Designing a minibinder against LSm1

A binder for this site had to cover greasy leucine, valine and methionine side chains while also satisfying the polar groups beside them: exposed backbone along a strand, an arginine, and the hydroxyl and amide groups of a short helix. The target was the U6 snRNA-associated Sm-like protein LSm1 from Fagales, and the binder was a 63-residue miniprotein with three strands and a helix. All structures and effects on binding described here were computed, and none was tested by experiment.

Target sequence: MSWAGSADMYLCTSLANYLDKKVLLQLRDGRMLIGVLRSFDQFANAVLQGAYERIIVGNLYCDMRLGLYVVRGENILLTGELDLESEEVLPQHMTRVSEPEIKRAQKAEKEAAVLQRSIRKRFDFLDLE

Starting binder: DFLSLFKVLDAREVKDDSGNELFEVEMVDKGSSSGKSFRMKLFTPSEEDRKIVKKQIEEAMNN

The two are predicted to dock like this:
Amino acid sequence: MSWAGSADMYLCTSLANYLDKKVLLQLRDGRMLIGVLRSFDQFANAVLQGAYERIIVGNLYCDMRLGLYVVRGENILLTGELDLESEEVLPQHMTRVSEPEIKRAQKAEKEAAVLQRSIRKRFDFLDLE
Amino acid sequence: DFLSLFKVLDAREVKDDSGNELFEVEMVDKGSSSGKSFRMKLFTPSEEDRKIVKKQIEEAMNN
């Protein structure tokens, strides 16, 4: 009995079950991609057809079309299969906005997070015990 | 983070027909535990990432 299945099994075999299916990919950098998996290689590099990036900020979202898109396997953190109800893997109360609008919201969220970390650093410093 | 959008009601580790380990989760909209739930199969390509995904699932079970 060989161990030949260790790397093969969870890189190649896992993606094989999703060929020609609509998938959601969460990347390590936080991006969320949706598309139909058309091919992959032994490193889990994947080709998505009809791909789009879903950007979510708070209660807002935007789907930005990418088309035929290659995803580096090293960037894939999580894969989920979307079935016939796949367009509904979004909370029902989300509001669709335009690309410029979601980009402004992303920038605002990033700036708020930086400020919040700066405030917490000051509180940690002042909380000397 | 995809899982942070939902509350996970149930999660189990299962194997598919090929023996690949995956997570099967049941989820609802965050903050609406009485809403309609749905199921989804999730997997990750590497064992190290399984630990990260388990943590994300556990966090989503709390809200």

Each variant was built on the template, meaning the best design up to that point, and compared with it. All changes were in the binder.

Variant 1 was F2Y+F6V+N20Y+D29S. Near the binder's N-terminus, F2 had packed against target L24, M32 and V89, and F6 against V89 and P91. Binder N20 had touched target T13, and D29 had met P91 and the backbone of Q92. The modelled interface deteriorated sharply, with no reliable placement of the binder. A hydroxyl at position 2 and a smaller residue at 6 may have spoiled the hydrophobic fit.

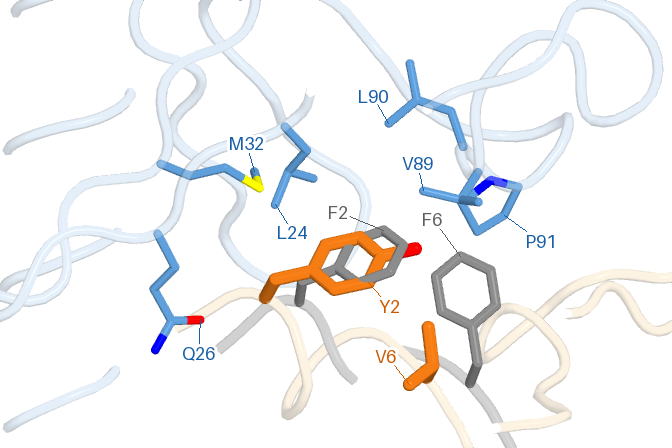
F2Y and F6V near target L24, M32, V89 and P91, with old side chains in gray, new ones in orange and target residues in blue. The close-ups each come from a single predicted structure, whose polar contacts are dashed; the text counts only contacts that most of the models share.

Variant 2, L42W+P45V, replaced a third-strand leucine that rested on target L78 and a loop proline that rested on target L11. It was predicted to be very harmful, and its binding position was uncertain. Tryptophan may have been too bulky for the leucine's space.

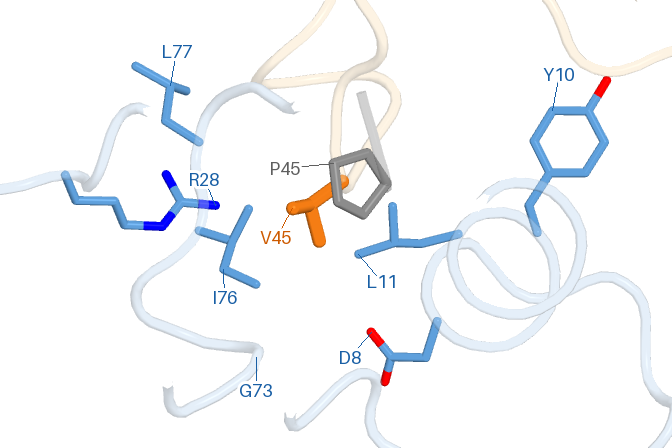
P45V near target Y10, L11 and I76.

Variant 3 was D16E+P45V. Binder D16 had hydrogen-bonded to target N17, and P45 had lain against L11. The pair was predicted to be harmless but no help, so the template stayed. E16 only grazed target N17 and Y18, while V45 kept the L11 contact. This tolerance of valine pointed to L42W as the likelier problem in variant 2.

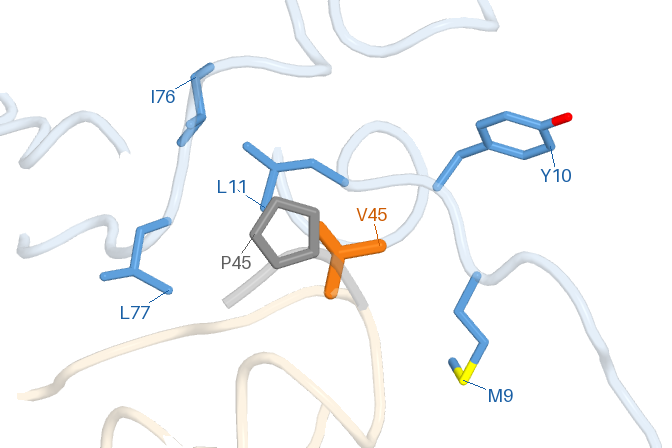
P45V beside target M9, Y10 and L11.

Variant 4 was L5I+F43Y+S46V. Binder L5 had touched target I56 and P91, while S46 had no steady partner. F43 had packed against target S14, Y18 and T79 and paired its backbone with T79. The combination was computed to be unfavorable. Without a dependable model of the complex, the cause remained unclear.

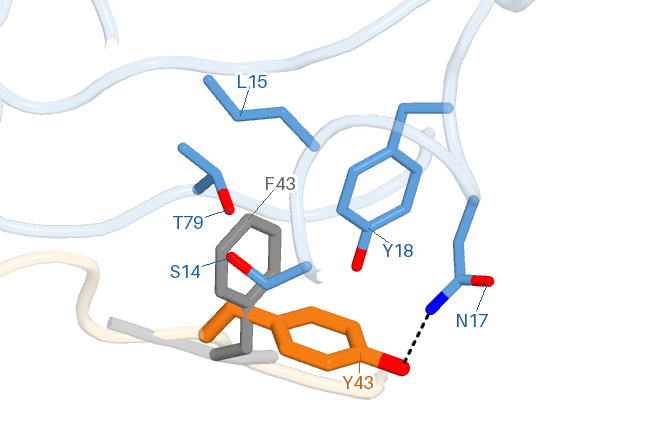
F43Y near target S14, N17, Y18 and T79.

In variant 5, N20Q+F43Y+P45S+I52L, the same phenylalanine changed along with the residues touching target T13, L11 and, from the binder's helix, L77. This was expected to be a weaker binder, and it had no settled position. The extra hydroxyl at 43 may have fitted poorly, though other changes accompanied it.

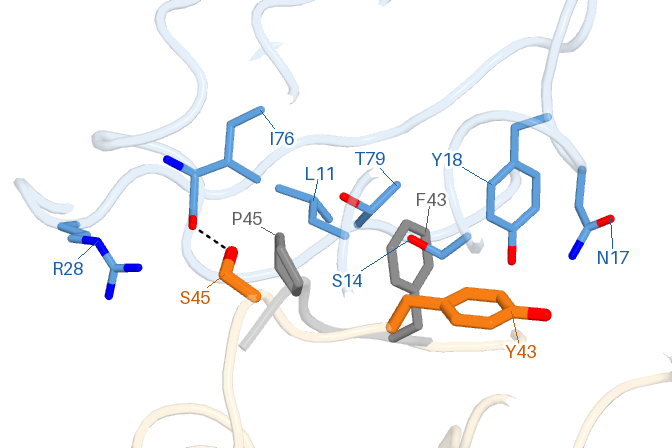
F43Y and P45S near target L11, S14, Y18 and T79.

Variant 6, N20V+F43Y+Q56Y, altered the contacts with target T13 and Y18 again, plus a helix glutamine that had only brushed target Q26 and L77. The modelled interface deteriorated greatly and could not be placed with confidence. F43Y recurred across these setbacks, which made it suspect without isolating it.

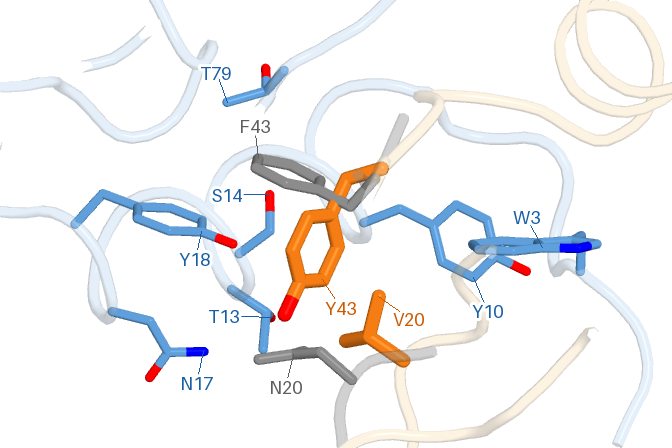
F43Y and N20V near target T13, S14, N17 and Y18.

Variant 7 was G19F+N20Y+L42M+T44M. Binder G19 had no regular contact, N20 and L42 had touched target T13 and L78, and T44 had hydrogen-bonded to the backbone of target L77. The set was predicted to be harmful, and the docking was unreliable. Methionine lacks threonine's hydroxyl, and replacing glycine may have strained the binder's fold.

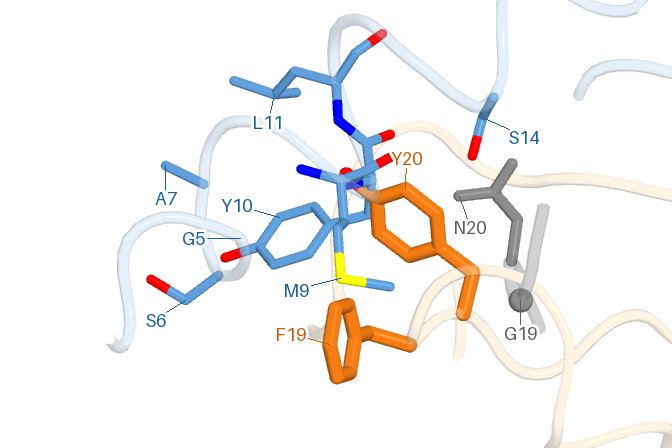
N20Y and G19F, laid onto the earlier design's pose, near target M9, Y10, L11 and S14.

Variant 8, D1T+F2L+D16Y, changed a terminal residue that skimmed target Q26, the ring on target L24, M32 and V89, and the hydrogen-bond partner of target N17. A much weaker binder was expected, with no clear binding mode. Leucine may have covered the hydrophobic patch less fully than phenylalanine.

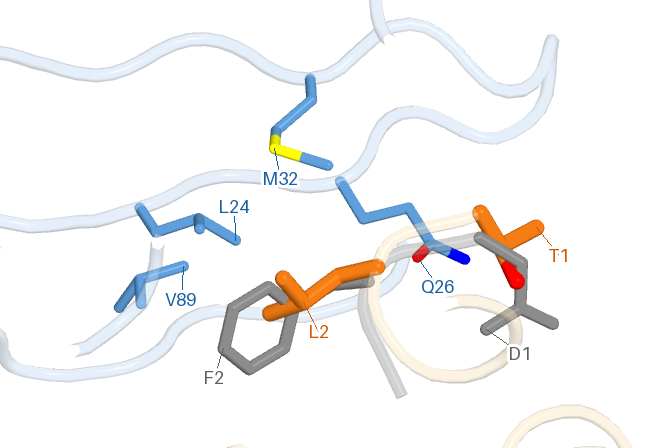
F2L and D1T near target L24, Q26, M32 and V89.

Variant 9, F38M+L42I, exchanged the third-strand residues that lay on target V89 and L78. It was computed to be unfavorable, and its placement was doubtful. Both replacements were hydrophobic, so shape probably mattered at one or both positions.

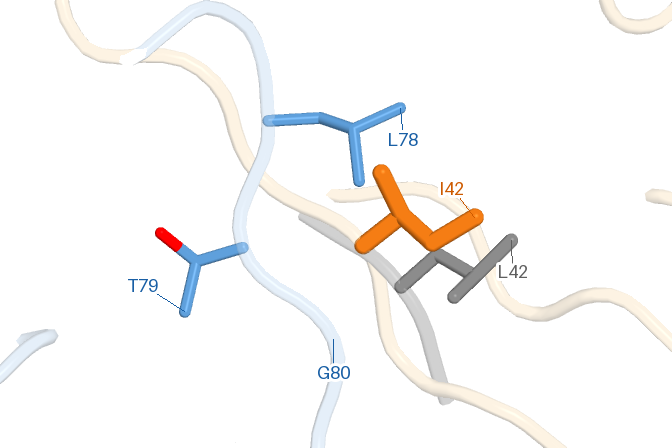
L42I beside target L78, T79 and G80.

Variant 10 was F2G+T44L+D49N. F2 had covered the patch around target M32, T44 had bonded to the L77 backbone, and binder D49 had formed a salt bridge with target R28. The changes were predicted to be highly harmful and left no trustworthy complex. Losing a ring, a hydroxyl and a charge together plausibly weakened separate anchors.

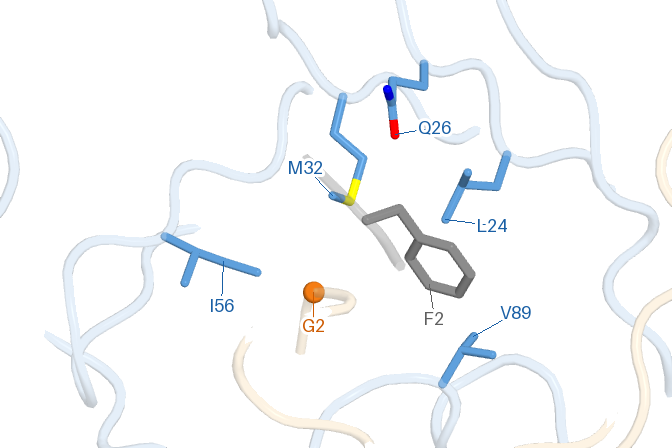
F2G, laid onto the earlier design's pose, near target L24, M32 and V89.

Variant 11, F2Y+F38I+F43M, replaced the phenylalanines facing target M32, V89 and Y18, respectively. The modelled interface deteriorated severely, again without a credible placement. Every variant that altered F2 had fallen far behind, suggesting a need for that ring, although it was never changed alone.

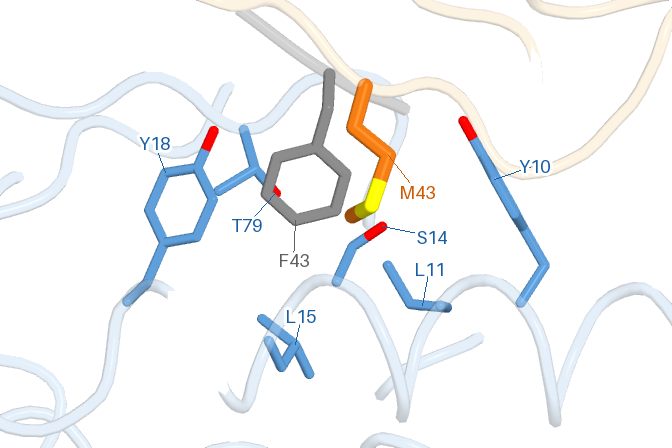
F43M near target S14, L15, Y18 and T79.

Variant 12, L5Q+P45N, put amides in place of the loop residues that had packed on target I56 and P91 and on target L11. The modelled interface improved, and this became the template. Q5 lightly touched target M32 and I56, and N45 lightly touched target A44, G73 and I76. Binder F6 lost its packing on P91, and F38 its packing on V89. These contacts did not explain the gain.

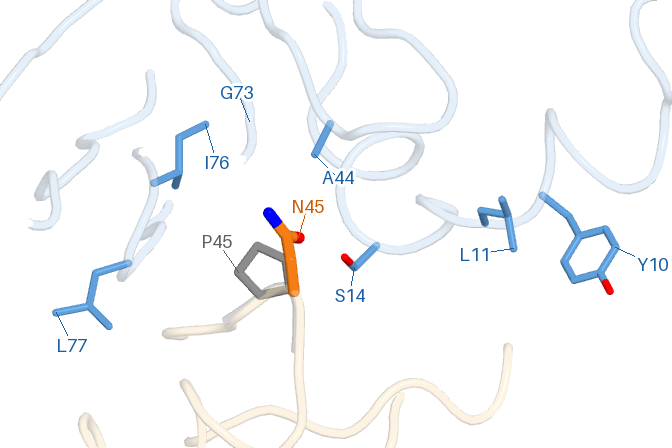
P45N near target L11, S14, A44, G73 and I76.

Variant 13 was F6Y+L22I+S46T. In the new template, binder F6 and S46 had no steady partners, and L22 just reached target Y18. The changes were computed to be favorable and were carried forward. Y6 grazed target V89 and P91, I22 grazed S14 and Y18, and T46 grazed D8. Binder D16 gained a hydrogen bond to target S14 as N20 lost its packing there. Small adjustments of fit may have added up.

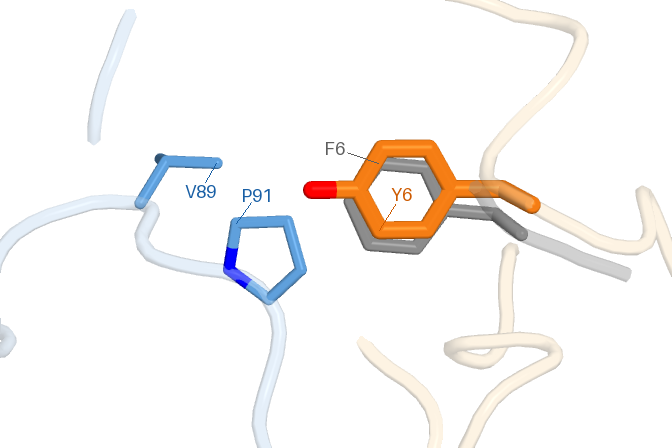
F6Y beside target V89 and P91.

Variant 14 was K15Y+E21P+M27L+F43Q. Binder K15, E21 and M27 had made no consistent contact, whereas F43 had packed on target S14, L15, Y18 and T79. It was expected to be a stronger binder and took over as the template. Q43 kept the S14 and Y18 packing and the T79 backbone pairing, and added hydrogen bonds to target N17 and Y18. P21 packed on target Y10, Y15 and L27 still had no steady contact, and D16 lost its bond to S14. A flexible amide may have reached polar partners that methionine or a rigid tyrosine could not satisfy, but the credit belonged to the whole set.

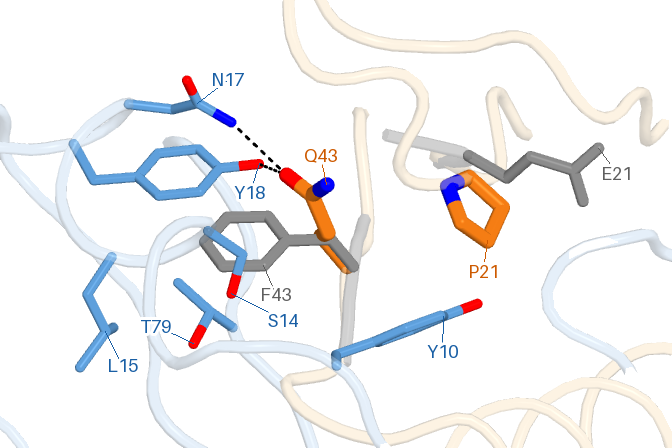
F43Q and E21P near target Y10, S14, N17, Y18 and T79.

Variant 15, S32T+T46L, changed two loop residues. Binder S32 had brushed target H93, and T46 by then packed on target M9. The pair was predicted to be harmful. T32 still brushed H93, L46 shifted to target L11, and Y6 gained packing on P91. However, P21 lost its contact with Y10 and Q43 its bond to N17, so the larger leucine may have nudged the binder out of register.

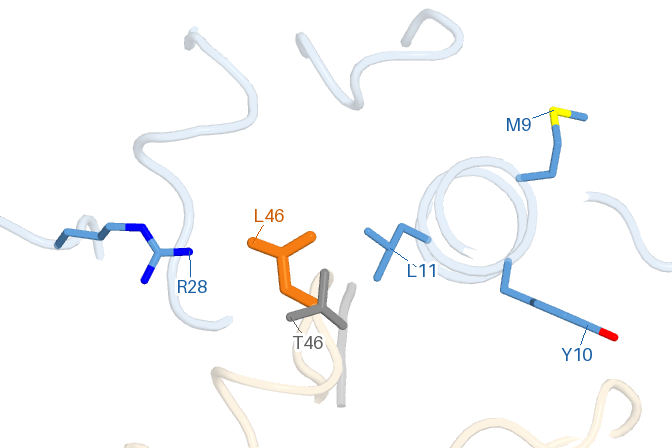
T46L near target M9, Y10 and L11.

Variant 16 was Y6V+D16R+E47I+Q56I. In this template, Y6 had hydrogen-bonded to the backbone of target V89, and D16 to target N17. Binder E47 and Q56 had only skimmed target Y10 and L77. The result was computed to be strongly unfavorable, with no dependable binding position. Shortening residue 6 and reversing the charge at 16 probably endangered both bonds.

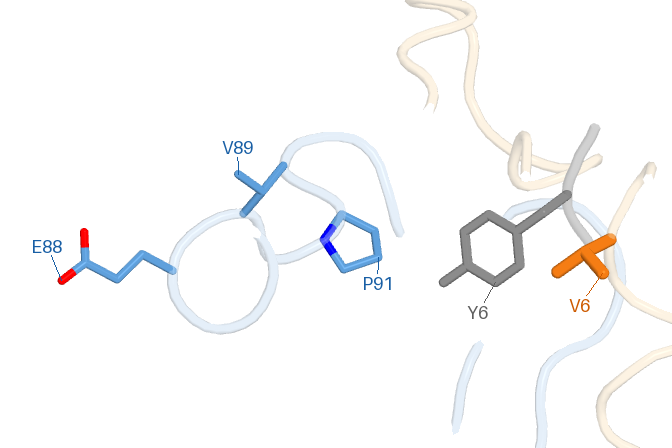
Y6V near target E88, V89 and P91.

Variant 17 was M40E+K41R+R50K. Binder M40 had packed on target G80 and L82, K41 had paired its backbone with target E81, and R50 had brushed target Y10. The modelled interface deteriorated markedly. E40 and R41 made only glancing contacts along the target strand, K50 had no steady partner, and Q43 lost its S14 packing and N17 bond. A carboxylate in a hydrophobic spot near target E81 probably loosened the strand pairing.

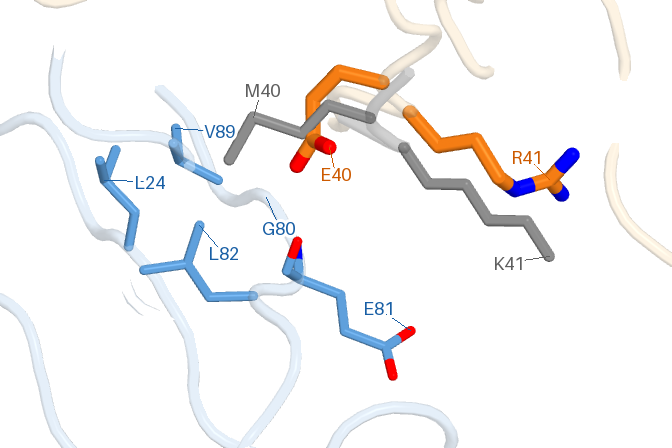
M40E and K41R near target G80, E81 and L82.

The best design was variant 14, which carried L5Q+F6Y+K15Y+E21P+L22I+M27L+F43Q+P45N+S46T. Its interface was modelled with confidence, and it was expected to be a far stronger binder than the starting design.

Final binder: DFLSQYKVLDAREVYDDSGNPIFEVELVDKGSSSGKSFRMKLQTNTEEDRKIVKKQIEEAMNN

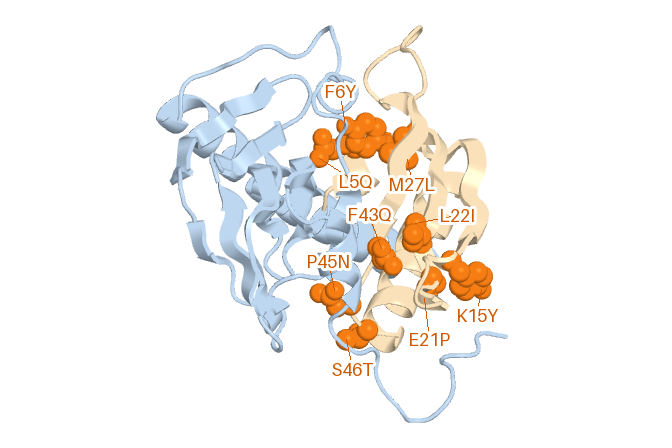
The final complex, with the target in pale blue, the binder in pale orange and side chains that differ from the start as orange spheres.

The predictions favored a binder whose third strand paired with the target backbone, through binder K41 to target E81 and Q43 to T79. Around that pairing they favored hydrophobic side chains of particular shapes: F2 on target L24 and M32, F38 on V89, M40 on G80 and L82, and L42, I52 and V53 on L77 and L78. The preferred polar groups were binder Q43 at target N17 and Y18, D16 at N17, N45 at S14, Y6 at the V89 backbone and D49 against R28. At the rim, compact P21 and T46 covered target Y10 and M9.

The predictions argued against replacing binder F2 or L42, putting a charge at 40, removing the charge at 49, or using valine at 6, leucine at 46, or tyrosine or methionine at 43. Since every variant combined changes, these were tendencies that single substitutions had yet to confirm.